A binder for this site on a bacterial nucleotidyltransferase domain-containing protein had to cope with mixed chemistry. Arginines, a cluster of aspartates and several aromatic rings lay close together, so a side chain suited to one patch could easily be mismatched with the next.

The target sequence was: MNKKAAVNVASRKYNPREKISRRAINSVVQRIISHYDVEKIILFGSYAYGNPMEGSDVDILVVMNHNKTNNRKQMFEISRMLAPREFPMDIIVRTPNDIQTRIPQGDWFLKDIVEKGLILFDRTR

The starting design, a 64-residue minibinder, was: MKNLSPRELAEILKELYKRGDREAIKIYVEYVVDDDDDAEDLYFLVKKGSVEDVERFLKKYLKQ

Modelled complex:
Amino acid sequence: MNKKAAVNVASRKYNPREKISRRAINSVVQRIISHYDVEKIILFGSYAYGNPMEGSDVDILVVMNHNKTNNRKQMFEISRMLAPREFPMDIIVRTPNDIQTRIPQGDWFLKDIVEKGLILFDRTR
Amino acid sequence: MKNLSPRELAEILKELYKRGDREAIKIYVEYVVDDDDDAEDLYFLVKKGSVEDVERFLKKYLKQ
């Protein structure tokens, strides 16, 4: 095991010129699932598909039921819980019912996320 | 938005984003879509997607 490489990773602050590590992404996932009853979290965009550019945000879809008036308000609640963030990310919230109803109705954006994204957390394992 | 094709509107939105005119983007998005989730998707695509992604989205909702 390379102790210098391990120490370097552990001691580094977020650098917008460096790729955000999977460990850092998973840490955020764990914070989210510890605060909310989440069905699934899916990584999408450049970090899921293998080509993040300098300054790319980490993009995640959080699949969960909630009692807010709309999905954007639940997204704001999650964002508030995560503040201050150590790295940039965009969060989209959709309910399980949204997944079931919107994709058959032609929501290709959501369909691509669900079909091509990398599952970071799934309550059903 | 009279007579703008989905491609033309997509190019306008991407250019507005490039210029940093967030308020103009918000106005266009709210004019084109009524649903809050659709508005969020369109805004996300203007920010992070290609012009082709934005055009594809707009074609769906402008019924081309």

All structures here were modeled, and every statement about binding is a prediction drawn from those models rather than a measurement. The binder met the target mainly through its third helix, with further contacts from its fourth. Each mutant was compared with the parent sequence, meaning the best design up to that point.

D37K+D38G was predicted to diminish binding sharply. In the parent sequence, binder D37, near the start of the third helix, hydrogen-bonded to target N71 and held target R94 through a salt bridge and a backbone hydrogen bond. Binder D38 paired with target R102. The mutant could not be placed reliably on the target and was dropped. Lysine probably faced repulsion from the arginines, while glycine removed a charge and may have loosened the helix, but the two effects could not be separated.

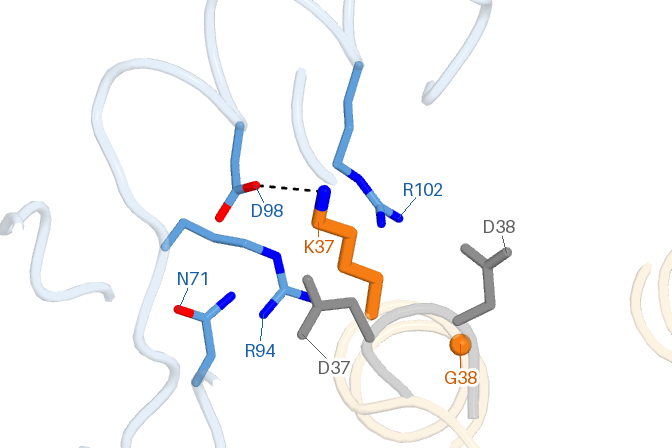
D37K+D38G is shown near target N71, R94, D98 and R102, with old side chains in gray, new ones in orange and target residues in blue. Here and below, any dashes link polar atoms that lie close in one sampled model; the text follows the consensus of the predictions, so the two can differ.

Y61M left predicted binding essentially unchanged. Neither tyrosine nor methionine at this position in the binder's fourth helix made a lasting contact with the target, which plausibly explained the indifference. Binder D53 lost its contact with target W108 at no evident cost. The parent sequence was retained.

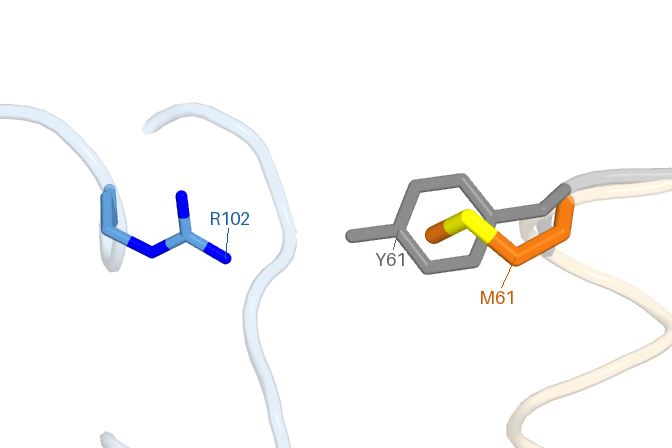
Y61M is shown with target R102.

D36V+D37F was computed to be highly unfavorable. Binder D36 had hydrogen-bonded to target N70, next to the links from D37 to target N71 and R94. With both carboxylates replaced, the model gave no dependable binding arrangement. Valine and phenylalanine side chains can neither form hydrogen bonds nor balance an arginine's charge, a likely mismatch for this polar patch. Neither substitution was kept.

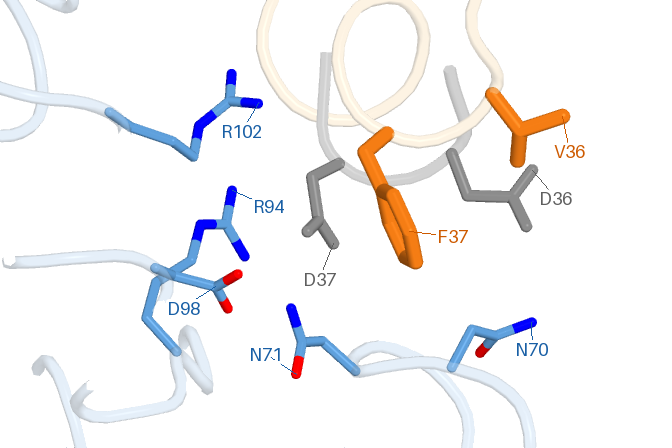
D36V+D37F is shown near target N70, N71, R94, D98 and R102.

E40Q+Y61F was predicted to bind more tightly, and it became the parent sequence. Binder E40, in the third helix, had formed a salt bridge with target R94, whereas the neutral Q40 only grazed target R72, M75 and R94. Position 61 still had no persistent contact, and binder K60 now lay near the like charge of target R102. These contacts did not explain the gain, and neither substitution could be credited alone.

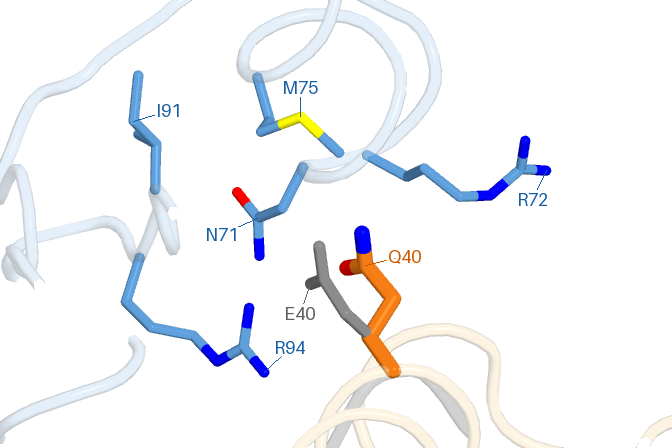
The E40Q substitution is shown with target N71, R72, M75, I91 and R94.

With K48M, the binder was predicted to bind much more weakly. Binder K48, at the far end of the third helix, had formed salt bridges with target D57, D59 and D90. Methionine instead lay against target F44 and G45. Binder K47 picked up a salt bridge to target D59, but binder D35 lost its pairing with target R102, and binder F57 its contact with target W108. Methionine has a similar reach to lysine, so the acidic cluster apparently needed the positive charge. K48 stayed.

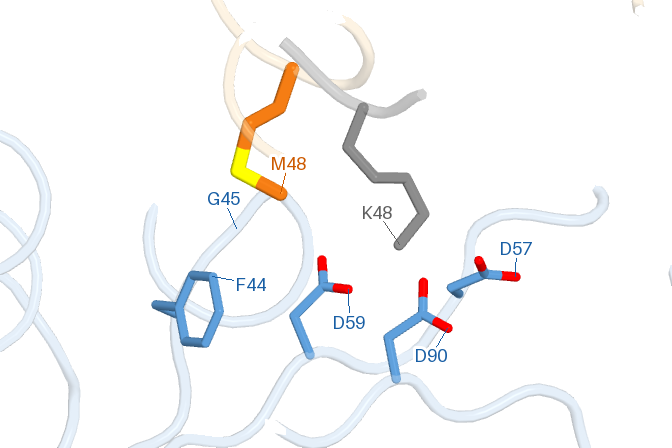
K48M is shown among target F44, G45, D57, D59 and D90.

F44Y was predicted to boost binding. In the middle of the third helix, the binder's phenylalanine had rested against target F44, D59, D90, I92 and F109. Tyrosine kept all of these but I92 and added a hydrogen bond to target D59. Its hydroxyl likely suited a pocket where aromatic rings bordered carboxylates, giving the aspartate a partner while preserving the ring packing. The substitution was carried forward.

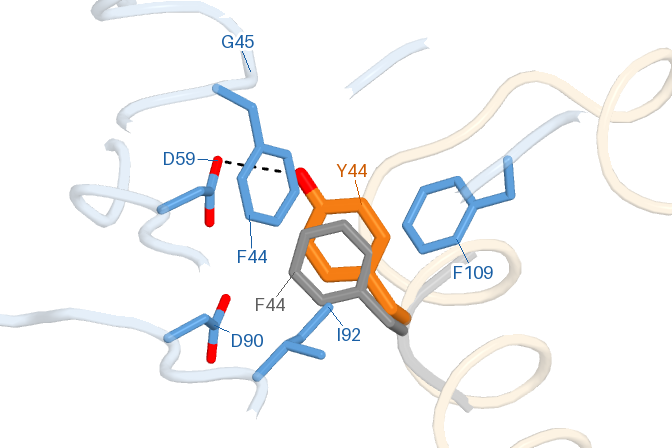
F44Y is shown among target F44, G45, D59, D90, I92 and F109.

D53E was computed to be about neutral. Both side chains, on the binder's fourth helix, leaned against target W108. The extra methylene preserved the charge and reached no new partner, so the parent sequence kept D53.

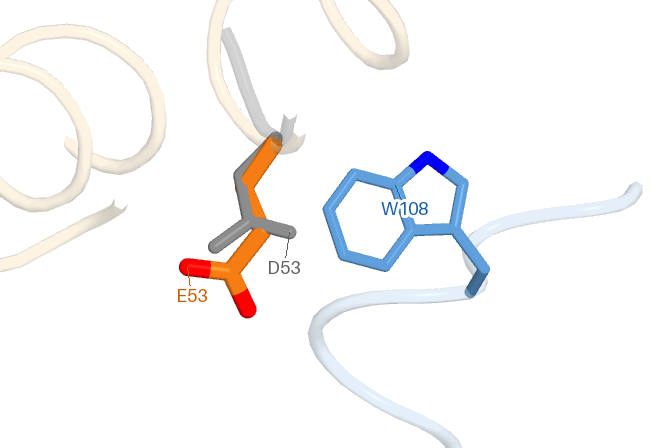
D53E is shown beside target W108.

For L45V, the prediction was a large loss of binding. Binder L45, in the third helix, had nestled against target W108 and F109, but the shorter valine reached only F109. Farther away, binder D36 traded its contact with target R72 for a hydrogen bond to target N70. Valine probably left the aromatic patch poorly filled, and its β-branched shape is also less suited to a helix. Leucine was retained.

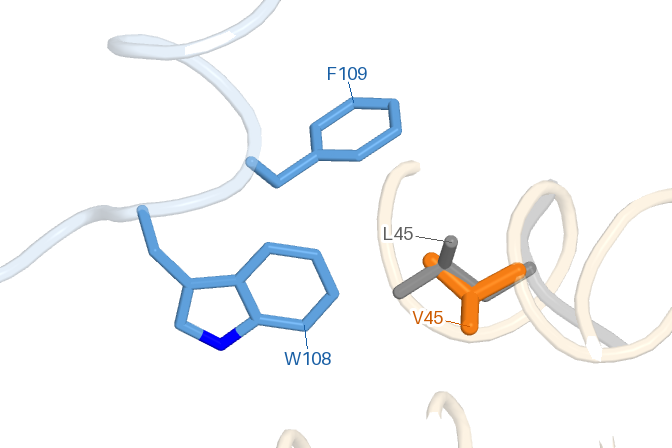
L45V is shown beside target W108 and F109.

D37I was predicted to bind far more weakly. The aspartate's links to target N71 and R94 gave way to a model with no trustworthy placement of the binder. This single substitution showed that changing position 37 was enough to disrupt the modeled complex. Along with the lysine and phenylalanine mutants, it suggested that a small acidic side chain was needed here, despite the nearby negative charge of target D98. The mutant was discarded.

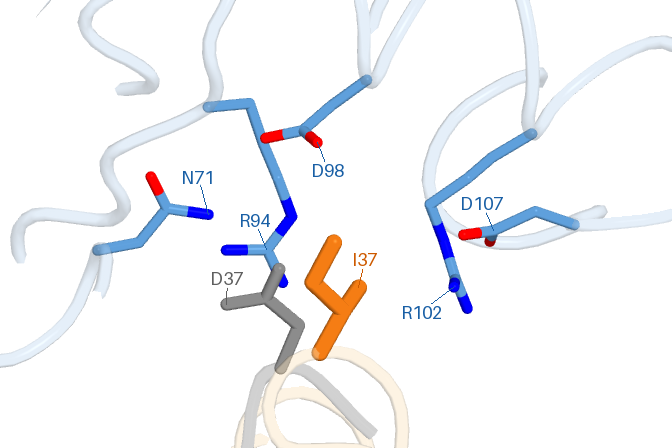
D37I is shown near target N71, R94, D98, R102 and D107.

Y44W made little difference to predicted binding. Like tyrosine, the binder's tryptophan touched target F44, D59 and F109 and hydrogen-bonded to D59, though it exchanged contact with target D90 for G45. Elsewhere, binder Q40 gained a hydrogen bond to the backbone of target I91, and binder K48 a salt bridge to target D57. Either aromatic hydrogen-bond donor seemed to serve the pocket, and Y44 remained in the parent sequence.

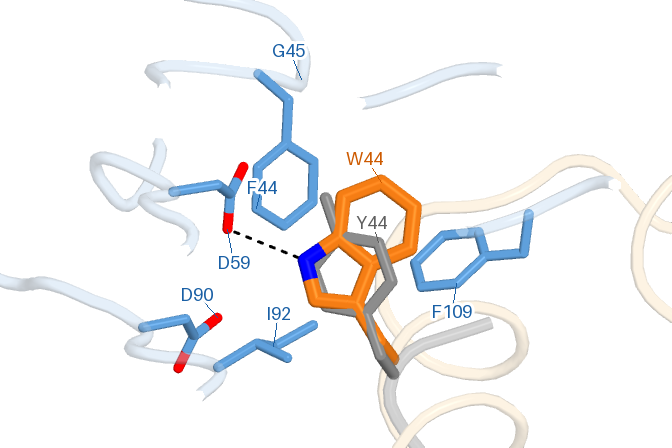
Y44W is shown among target F44, G45, D59, D90, I92 and F109.

F57Y was computed to be favorable. On the binder's fourth helix, phenylalanine had touched only target W108, while tyrosine lay against both W108 and F109. No new hydrogen bond appeared, so the benefit may have come from fuller coverage of the aromatic patch that binder L45 also occupied. This mutant became the parent sequence.

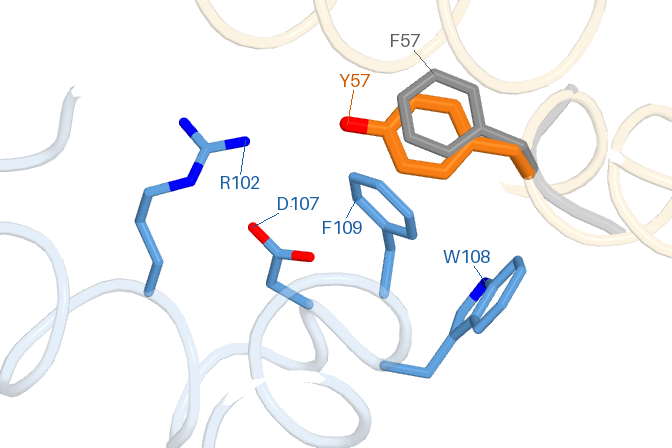
F57Y is shown near target R102, D107, W108 and F109.

K2I+D36P was predicted to diminish binding greatly. Position 2, in the binder's N-terminal loop, had no stable target contact with either side chain. Binder D36 by now rested against target R72 in a salt bridge, whereas proline merely brushed target N70. Binder Q40 also left R72 and hydrogen-bonded to target R94 and the I91 backbone. Losing the charge pair or constraining the start of the helix were plausible causes, although an effect of K2I could not be excluded. Both substitutions were set aside.

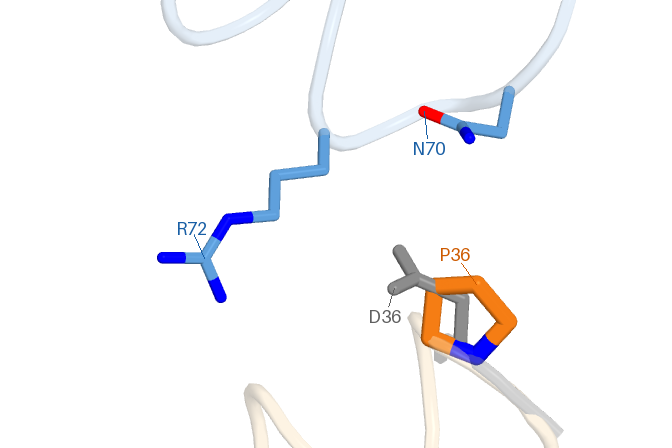
The D36P substitution is shown with target N70 and R72.

Y57E was computed to be strongly unfavorable. The binder's glutamate hydrogen-bonded to target W108 but gave up the ring's packing against W108 and F109. In addition, binder D41 lost its salt bridge to target R102, and binder D38 came near the like charge of target D107. A polar link was evidently a poor exchange for aromatic surface here, and Y57 was kept.

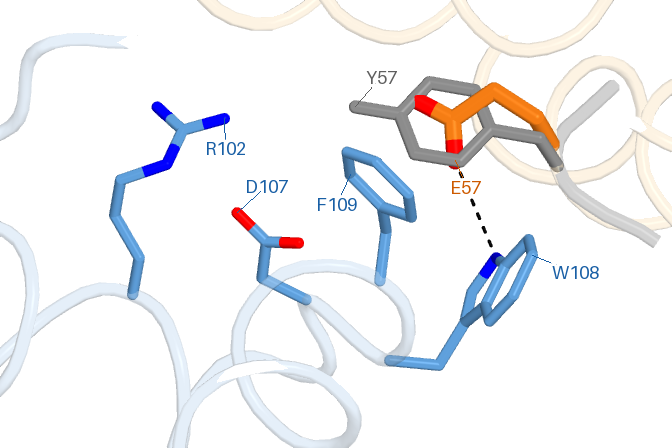
Y57E is shown near target R102, D107, W108 and F109.

Y44I was predicted to bind much less tightly than the parent sequence. Isoleucine touched only target I92, forfeiting the contacts with target F44, D59, D90 and F109 and the hydrogen bond to D59. Binder D36 and Q40 both shifted off target R72 toward other partners. Set beside phenylalanine, tyrosine and tryptophan, this result implied that the pocket needed the reach and flat face of a ring, beyond simple hydrophobicity. The substitution was not adopted.

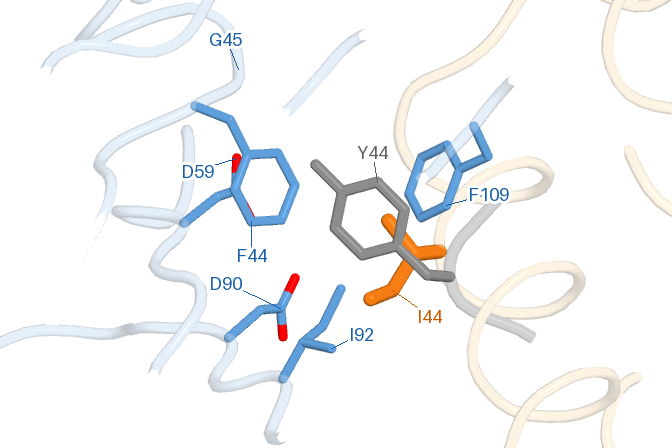
Y44I is shown among target F44, G45, D59, D90, I92 and F109.

A steep fall in binding was predicted for L45I. Isoleucine still touched target W108 and F109, and binder Q40 merely moved from target R72 to a hydrogen bond with R94, so the contacts did not account for the size of the loss. Since valine had also fared badly, β-branching may have spoiled the fit or strained the helix. The parent sequence kept L45.

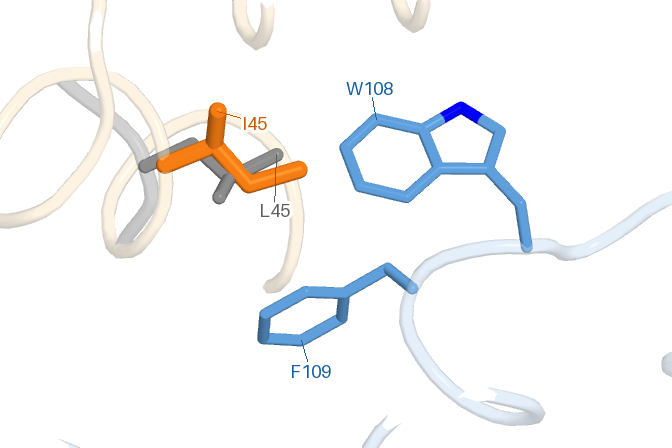
L45I is shown beside target W108 and F109.

K60V had no clear effect on predicted binding. The lysine, on the binder's fourth helix, had sat near the positive charge of target R102, while valine rested against target G106. Binder Y57 gained a hydrogen bond to R102, binder F61 settled against that arginine, and binder Q40 shifted from target R72 to R94. Removing the apparent repulsion brought no net benefit, so K60 stayed.

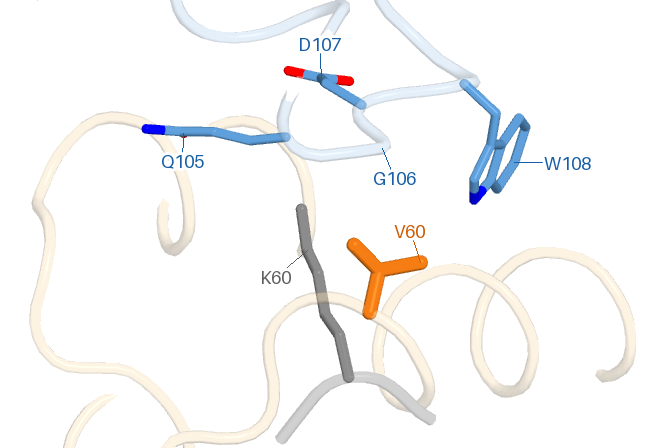
K60V is shown near target Q105, G106, D107 and W108.

The best design overall was E40Q+F44Y+F57Y+Y61F, which had a confidently modeled interface and was predicted to bind far more tightly than the starting design.

Its sequence was: MKNLSPRELAEILKELYKRGDREAIKIYVEYVVDDDDDAQDLYYLVKKGSVEDVERYLKKFLKQ

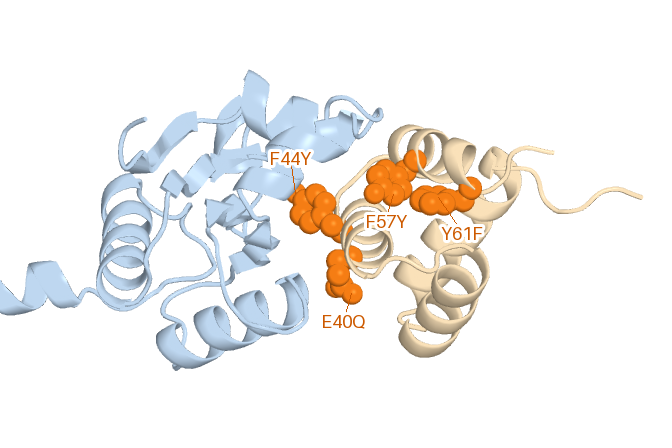
The whole final complex is shown with the target in pale blue, the binder in pale orange and the side chains that differ from the start as orange spheres.

The predictions favored a binder that matched each patch of this target in turn. At the polar end, they favored aspartate at binder position 37, against target N71 and R94. Binder D36 paired with target R72, D35 and D38 with R102, and D41 with R94 and R102, though none of these was changed alone. At the acidic end, they favored lysine at binder position 48, facing target D59 and D90, with K47 alongside. Between the ends, binder position 44 did best with an aromatic hydrogen-bond donor, tyrosine or tryptophan, directed at target D59. Target W108 and F109 were best covered by leucine at binder position 45 and tyrosine at 57.

Binder positions 53, 60 and 61 tolerated the single substitutions tried, and Q40 and F61 were favored as a pair. The computed results argued against removing the charge at 37 or 48, placing β-branched side chains at 44 or 45, and replacing the ring at 57 with an acid.